# Side-chain changes in a nanobody against an Achromobacter DUF1488 protein

The target was a DUF1488 domain-containing protein from Achromobacter.

Target sequence: MGAWPQRHIDGFEVECQVIRLDTGMLAIEVAVCRRVAGEFERRWSLPRFVTFEDPGTARRHAELVLSGIVSVDEATGEPRYGIL

Starting nanobody, numbered sequentially rather than by an antibody scheme: QVQLVETGGGLVQPGGSLRLSCAASGFTSSSEFAGWARQVPGKGLEWVSYIFRNGFAFYQSSVKGRFTISRDNAKSTVYLQMNSLKPEDTAVYYCARSTSGGFFFFSYDAKQYWGQGTQVTVSS

All structures and binding effects here were computed, so experiments might show something different.

## Trial 1: threonine in place of Phe58, isoleucine in place of Phe106

The binder's Phe58, in CDR2, lay against target His61, Leu64, Val65 and Tyr81. In CDR3, Phe106 nestled among target residues including Trp44, Leu46 and Val65, and shared a backbone hydrogen bond with Ser45. The pair was predicted to be deleterious and was dropped. No reliable pose emerged, but the smaller side chains may have left hydrophobic surface uncovered.

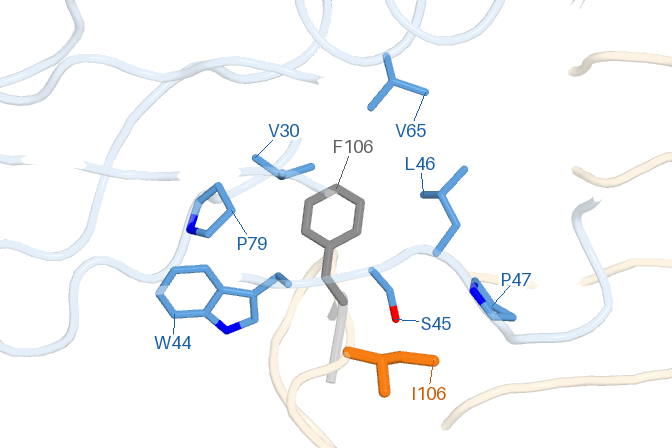
Isoleucine (orange) in place of Phe106 (gray), with target residues in blue, including Trp44, Ser45, Leu46 and Val65. The close-ups each come from a single predicted structure, whose polar contacts are dashed; the discussion ignores those that don't recur across predictions.

## Trial 2: alanine in place of Ser98, tyrosine in place of Phe103

Within the binder's CDR3, Ser98 had no lasting contact, while Phe103 rested on target Arg80. This variant ranked higher than the start, and both changes were carried forward. Ala98 still had no partner, but Tyr103 formed a backbone hydrogen bond to target Glu78, and binder Phe104 took over the contact with Arg80. The benefit may have come from the loop settling differently.

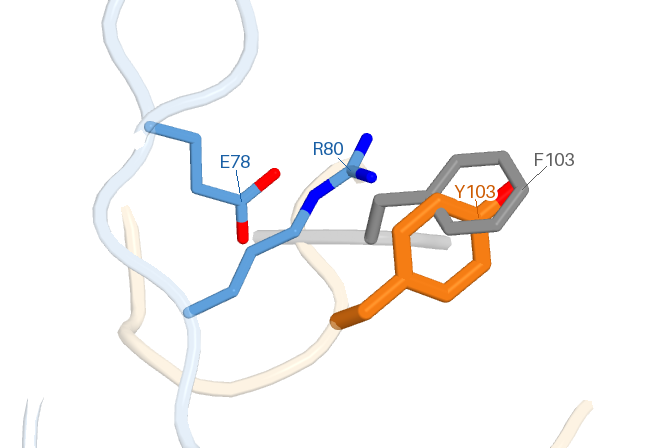
Tyrosine in place of Phe103, with target Glu78 and Arg80.

## Trial 3: tyrosine in place of Phe105, glycine in place of Ala110

In the best design so far, CDR3's Phe105 occupied a hydrophobic target patch including Val30, Trp44, Leu46, Val65 and Tyr81, while binder Ala110 made no stable contact. These changes were expected to reduce affinity and were not kept. Neither new residue engaged the target, the nanobody shifted, and CDR3 lost its backbone hydrogen bonds to target Glu78 and Ser45. In this arrangement, the patch may have had no room for a polar hydroxyl.

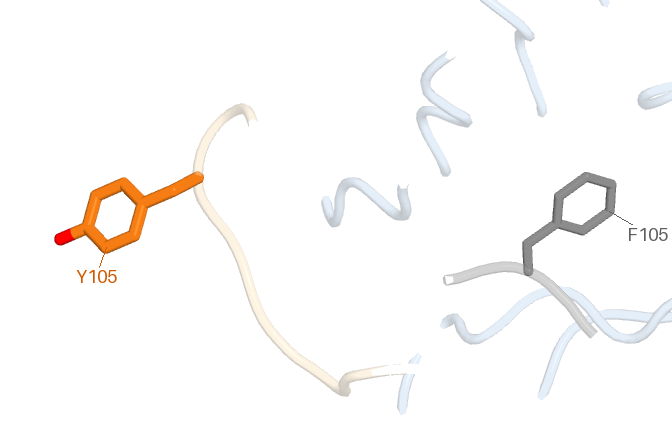
Tyrosine in place of Phe105, with the old binder superimposed on the new pose and no target residue near enough to draw.

## Trial 4: glutamate in place of Asn54, valine in place of Gln112

CDR2's Asn54 touched target Tyr81 and hydrogen-bonded to the backbone of Gly82, while CDR3's Gln112 only grazed the target loop from Pro47 to Phe49. Predicted to be beneficial, the variant became the best design so far. Val112 settled against target Phe49 and binder Phe56 reached Gly82, although Glu54 held no regular contact. Added nonpolar packing plausibly outweighed the hydrogen bonds lost at binder positions 54 and 104.

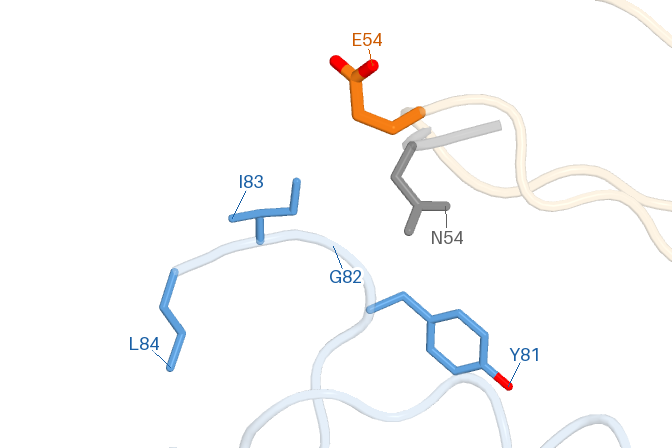
Glutamate in place of Asn54, with target Tyr81, Gly82, Ile83 and Leu84.

## Trial 5: asparagine in place of Tyr50, glutamate in place of Phe56

In CDR2, Tyr50 met target Leu46 and Val50 and hydrogen-bonded to His61, while its binder neighbour Phe56 covered target Tyr81 and Gly82. The variant ranked far lower and was discarded. It could not be placed on the target with confidence. Trading two aromatic rings for polar groups probably removed important packing, though the cost could not be divided between them.

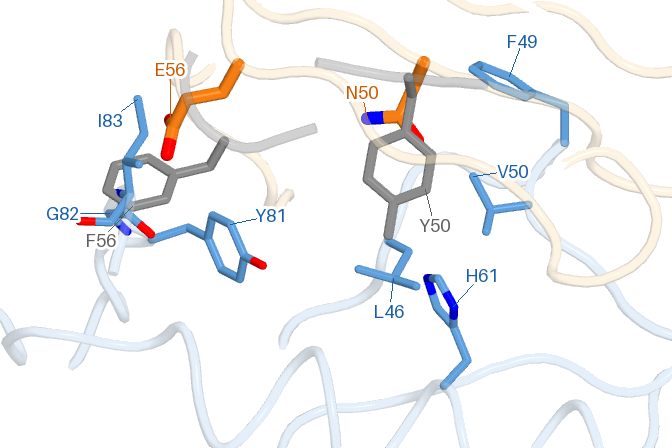
Asparagine in place of Tyr50 and glutamate in place of Phe56, with target Leu46, Val50, His61, Tyr81 and Gly82.

## Trial 6: leucine in place of Phe58, glycine in place of Ala110

The binder's Phe58 spanned target Tyr81 and the helix bearing His61, Leu64 and Val65, whereas CDR3's Ala110 still lacked a partner. Together the changes were expected to enhance affinity, and both were retained.

The pose shifted, leaving Leu58 on target His61 and Leu64. Binder Glu54 gained a salt bridge to target Arg80 and Phe56 reached target Gly68, while Tyr50 let go of target Leu46. Leucine, larger and more hydrophobic than the threonine tried earlier, may have preserved enough helix packing while permitting a better fit. Glycine's flexibility could also have contributed.

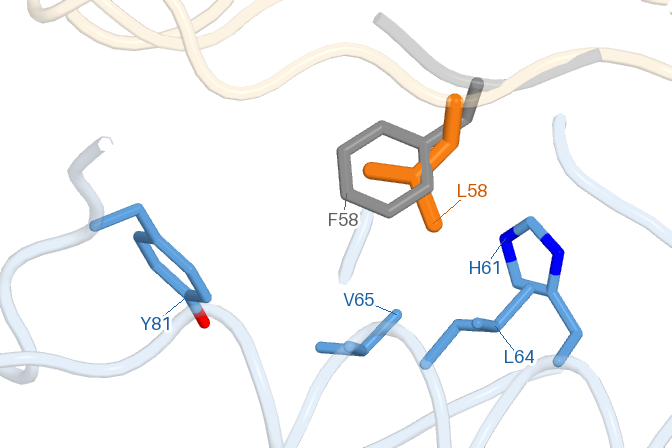
Leucine in place of Phe58, with target His61, Leu64, Val65 and Tyr81.

## Trial 7: tyrosine in place of Phe33, proline in place of Lys111

CDR1's Phe33 sat against target Pro47, Phe49 and Val50, and CDR3's Lys111 had no persistent contact. The combination was expected to hurt and was set aside. Tyr33 hydrogen-bonded to the backbone of target Ser45 and touched Leu46 and Pro47, but left Phe49 and Val50. Binder Ala37 also lost Phe49, and binder Glu32 approached the similarly charged target Glu78. The new bond apparently did not repay these costs, and Pro111, though away from the target, may have constrained CDR3.

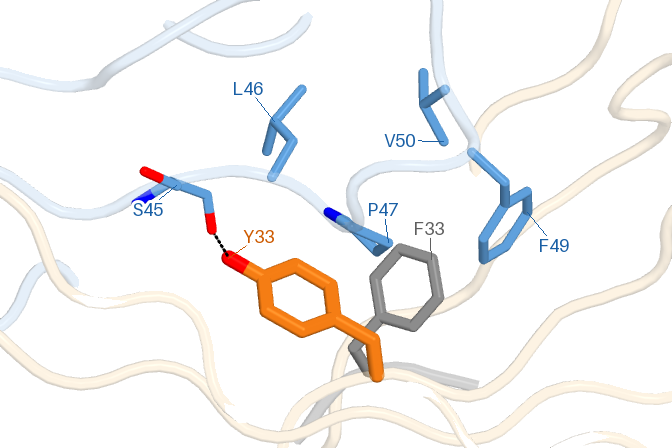
Tyrosine in place of Phe33, with target Ser45, Leu46, Pro47, Phe49 and Val50.

## Trial 8: tyrosine in place of Phe33, serine in place of Gly102

Binder Phe33 again started on the target's Phe49 loop, while Gly102 in CDR3 just brushed target Trp44. This pairing was predicted to be strongly deleterious and was rejected. In a shifted pose, Ser102 leaned on Trp44 and CDR3 gained hydrogen bonds to target Ser45 and Glu29. However, binder positions 33 and 37 lost Phe49, and Glu32 neared target Glu78. Lost packing and charge repulsion likely outweighed the gains.

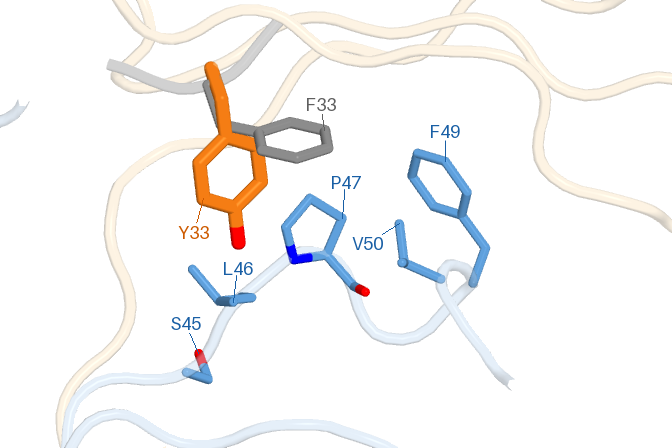
Tyrosine in place of Phe33, shown with target Ser45 to Pro47, Phe49 and Val50.

## Trial 9: isoleucine in place of Gly55, aspartate in place of Phe56

In CDR2, Gly55 skimmed target Ile83, and Phe56 lay over target Gly68, Tyr81 and Gly82. The changes were expected to reduce affinity sharply, so neither was kept. There was no dependable pose to inspect. A short, charged aspartate was probably a poor substitute for the ring, and a branched residue replacing glycine may have strained the loop.

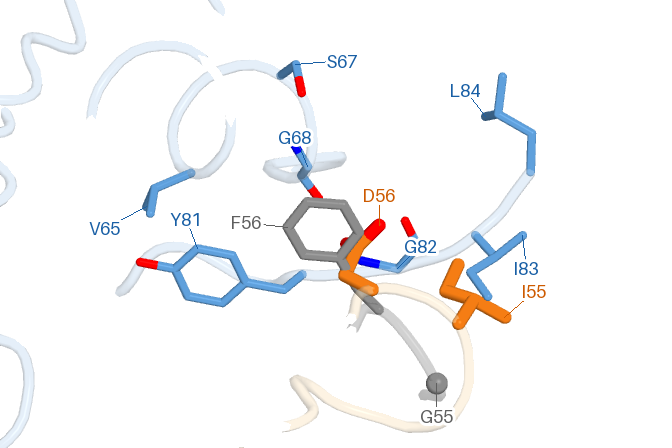
Isoleucine in place of Gly55 and aspartate in place of Phe56, overlaid on the earlier design's pose, with target Gly68, Tyr81, Gly82 and Ile83.

## Trial 10: tyrosine in place of Phe33, glycine in place of Thr99

CDR3's Thr99 had no consistent partner, unlike binder Phe33 with its hold on target Pro47, Phe49 and Val50. The result ranked far lower, leaving the best design so far unchanged. Tyr33 once more exchanged Phe49 and Val50 for target Leu46, and Gly99 remained unengaged. That exchange may have hurt, but the contacts did not explain the size of the drop.

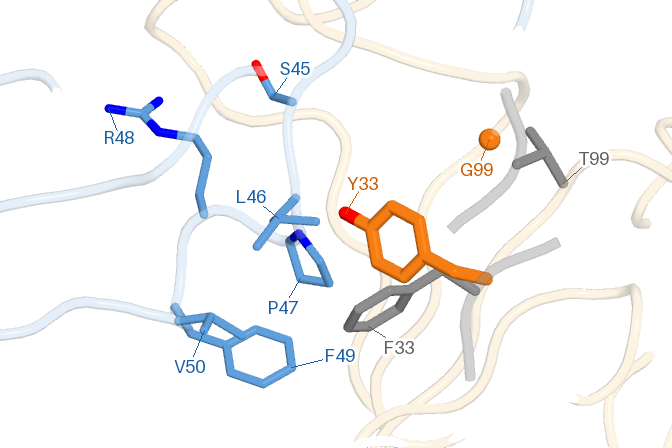
Tyrosine in place of Phe33 and glycine in place of Thr99, with target Ser45 through Val50.

## Trial 11: tyrosine in place of Phe105, glycine in place of Tyr108

By this stage, CDR3's Phe105 touched only target Trp44, and binder Tyr108 lay along target Ser45, Leu46 and Pro47. The pair was predicted to be neutral and was not adopted. Tyr105 just reached target Arg43, and Gly108 held no contact. Position 105 was less enclosed than in trial 3, which may explain why tyrosine was now tolerated. Why losing the Tyr108 packing cost so little was unclear.

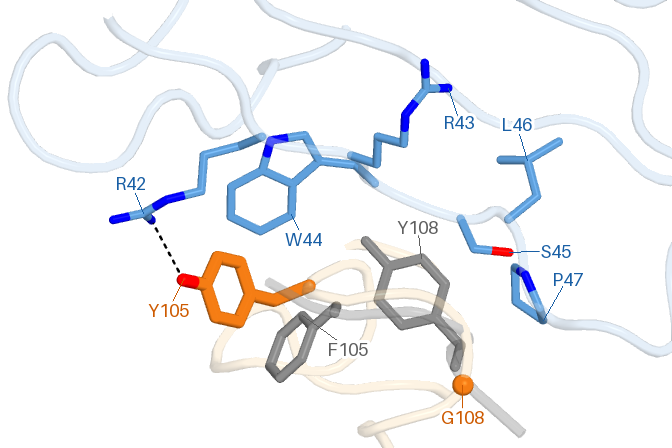
Tyrosine in place of Phe105 and glycine in place of Tyr108, with target Arg42 through Pro47.

## Trial 12: tyrosine in place of Phe33, serine in place of Phe106

Binder Phe33 covered target Pro47, Phe49 and Val50, but CDR3's Phe106 no longer had its original contacts. Expected to hurt, these changes were left behind. The nanobody moved, Tyr33 kept only Pro47, and Ser106 found no partner. CDR3 gained hydrogen bonds to target Ser45 and Glu29, but binder Glu32 again came near target Glu78. Repulsion and reduced loop packing offered a likely explanation.

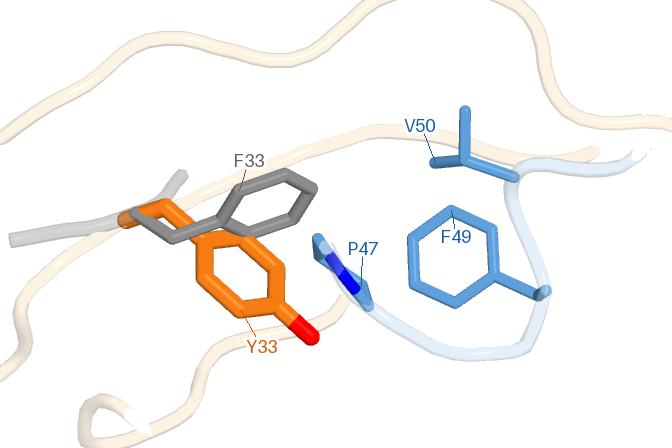
Tyrosine in place of Phe33, with target Pro47, Phe49 and Val50.

## Trial 13: asparagine in place of Tyr103, tyrosine in place of Phe104

In CDR3, Tyr103 now lacked a stable contact, and Phe104 scarcely met target Arg42. The variant ranked about level with the best design so far, which stayed in place. Asn103 grazed target Arg42 and Arg43, while Tyr104 rested on Arg43 and shared a backbone hydrogen bond with it. These contacts may have been too peripheral to matter.

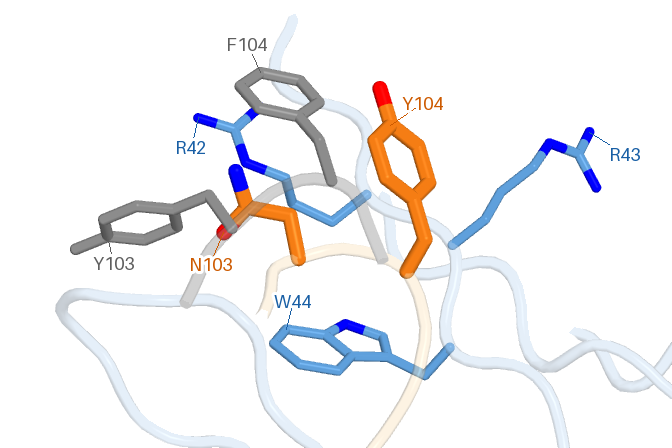
Asparagine in place of Tyr103 and tyrosine in place of Phe104, with the old binder superimposed on the new pose beside target Arg42, Arg43 and Trp44.

## Trial 14: isoleucine in place of Glu54, valine in place of Phe56

CDR2's Glu54 formed the salt bridge with target Arg80, and binder Phe56 covered target Gly68, Tyr81 and Gly82. A large reduction in affinity was expected, and the variant was dropped. In an altered pose, both new side chains touched target Tyr81 and Ile83, but the salt bridge and the Gly68 contact were gone. Hydrophobicity alone seemed unable to replace a charge pair and a flat ring.

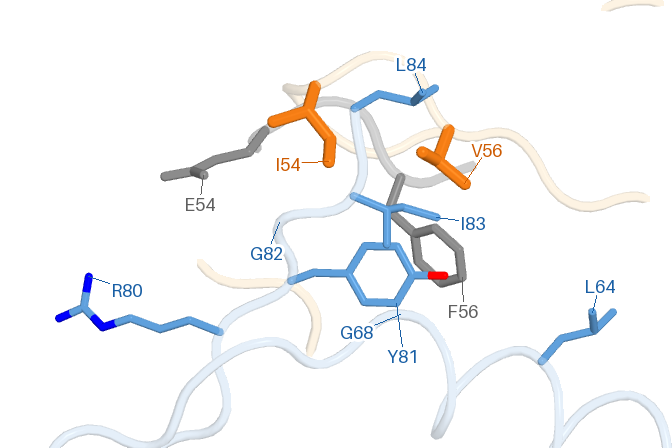
Isoleucine in place of Glu54 and valine in place of Phe56, with target Gly68, Arg80, Tyr81, Gly82 and Ile83.

## Trial 15: tyrosine in place of Phe33, alanine in place of Ser100

Ser100 in CDR3 hydrogen-bonded to target Glu78, while binder Phe33 lay on the target's Phe49 loop. This variant ranked lower and was not retained. Ala100 lost the bond and only brushed target Trp44. Tyr33 bonded to the target's Ser45 backbone, but binder positions 33 and 37 lost Phe49, and Glu32 neared target Glu78. Every pairing containing Tyr33 had ranked lower, implicating its hydroxyl, although it was never tried alone.

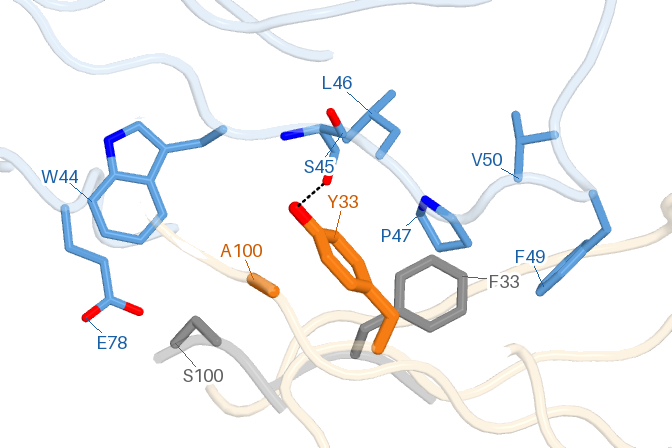
Tyrosine in place of Phe33 and alanine in place of Ser100, with target Trp44, Ser45, Pro47, Phe49 and Glu78.

## Trial 16: serine in place of Gly101, arginine in place of Phe105

Of these CDR3 residues, Gly101 had no regular contact and Phe105 leaned on target Trp44. The changes were predicted to be neutral and were not carried forward. Neither new residue held on to the target, suggesting again that the ring at position 105 had become dispensable.

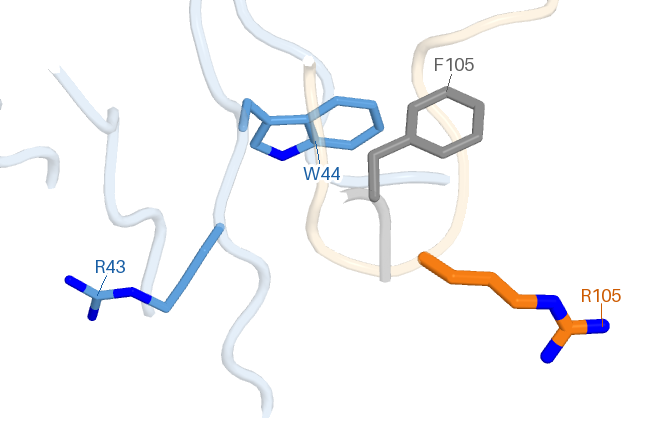
Arginine in place of Phe105, with target Arg43 and Trp44.

## The final design and what the predictions favored

The best design overall came from trial 6 and ranked far higher than the start, with a confidently predicted interface. It carried glutamate in place of Asn54, leucine in place of Phe58, alanine in place of Ser98, tyrosine in place of Phe103, glycine in place of Ala110 and valine in place of Gln112.

Final sequence: QVQLVETGGGLVQPGGSLRLSCAASGFTSSSEFAGWARQVPGKGLEWVSYIFREGFALYQSSVKGRFTISRDNAKSTVYLQMNSLKPEDTAVYYCARATSGGYFFFSYDGKVYWGQGTQVTVSS

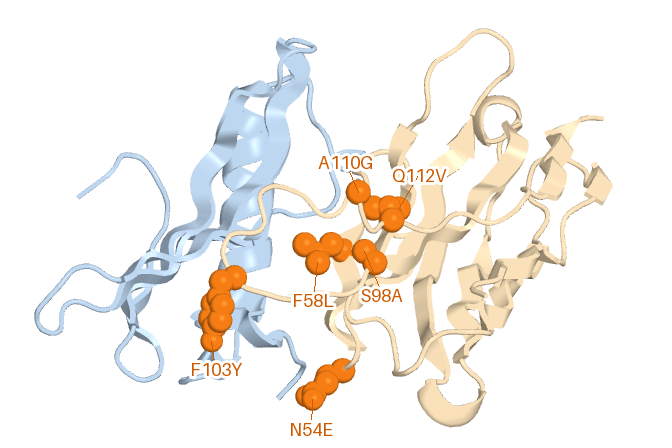
The final complex, with the target in pale blue, the binder in pale orange and the changed side chains as orange spheres.

The predictions favored a hydrophobic surround for target Phe49, supplied by binder Phe33, Ala37, Trp47, Ala96 and Trp114, with Val112 on nearby target Pro47. At the target helix, they favored binder Tyr50 hydrogen-bonding to His61 and a nonpolar side chain such as leucine at position 58. Aromatic rings at binder positions 52 and 56 covered target Tyr81. Polar partners completed the modelled interface: binder Glu54 and Asp109 formed salt bridges with target Arg80 and Arg48, respectively, and binder Ser100 hydrogen-bonded to target Glu78.

Because all changes came in pairs, preferences at single positions remained inferences. Several changes between binder positions 101 and 108 were tolerated in the final design, without predicted benefit. The predictions argued against tyrosine at binder position 33, acidic or small side chains at 56, and new hydrogen bonds gained at the expense of packing on target Phe49 and Val50.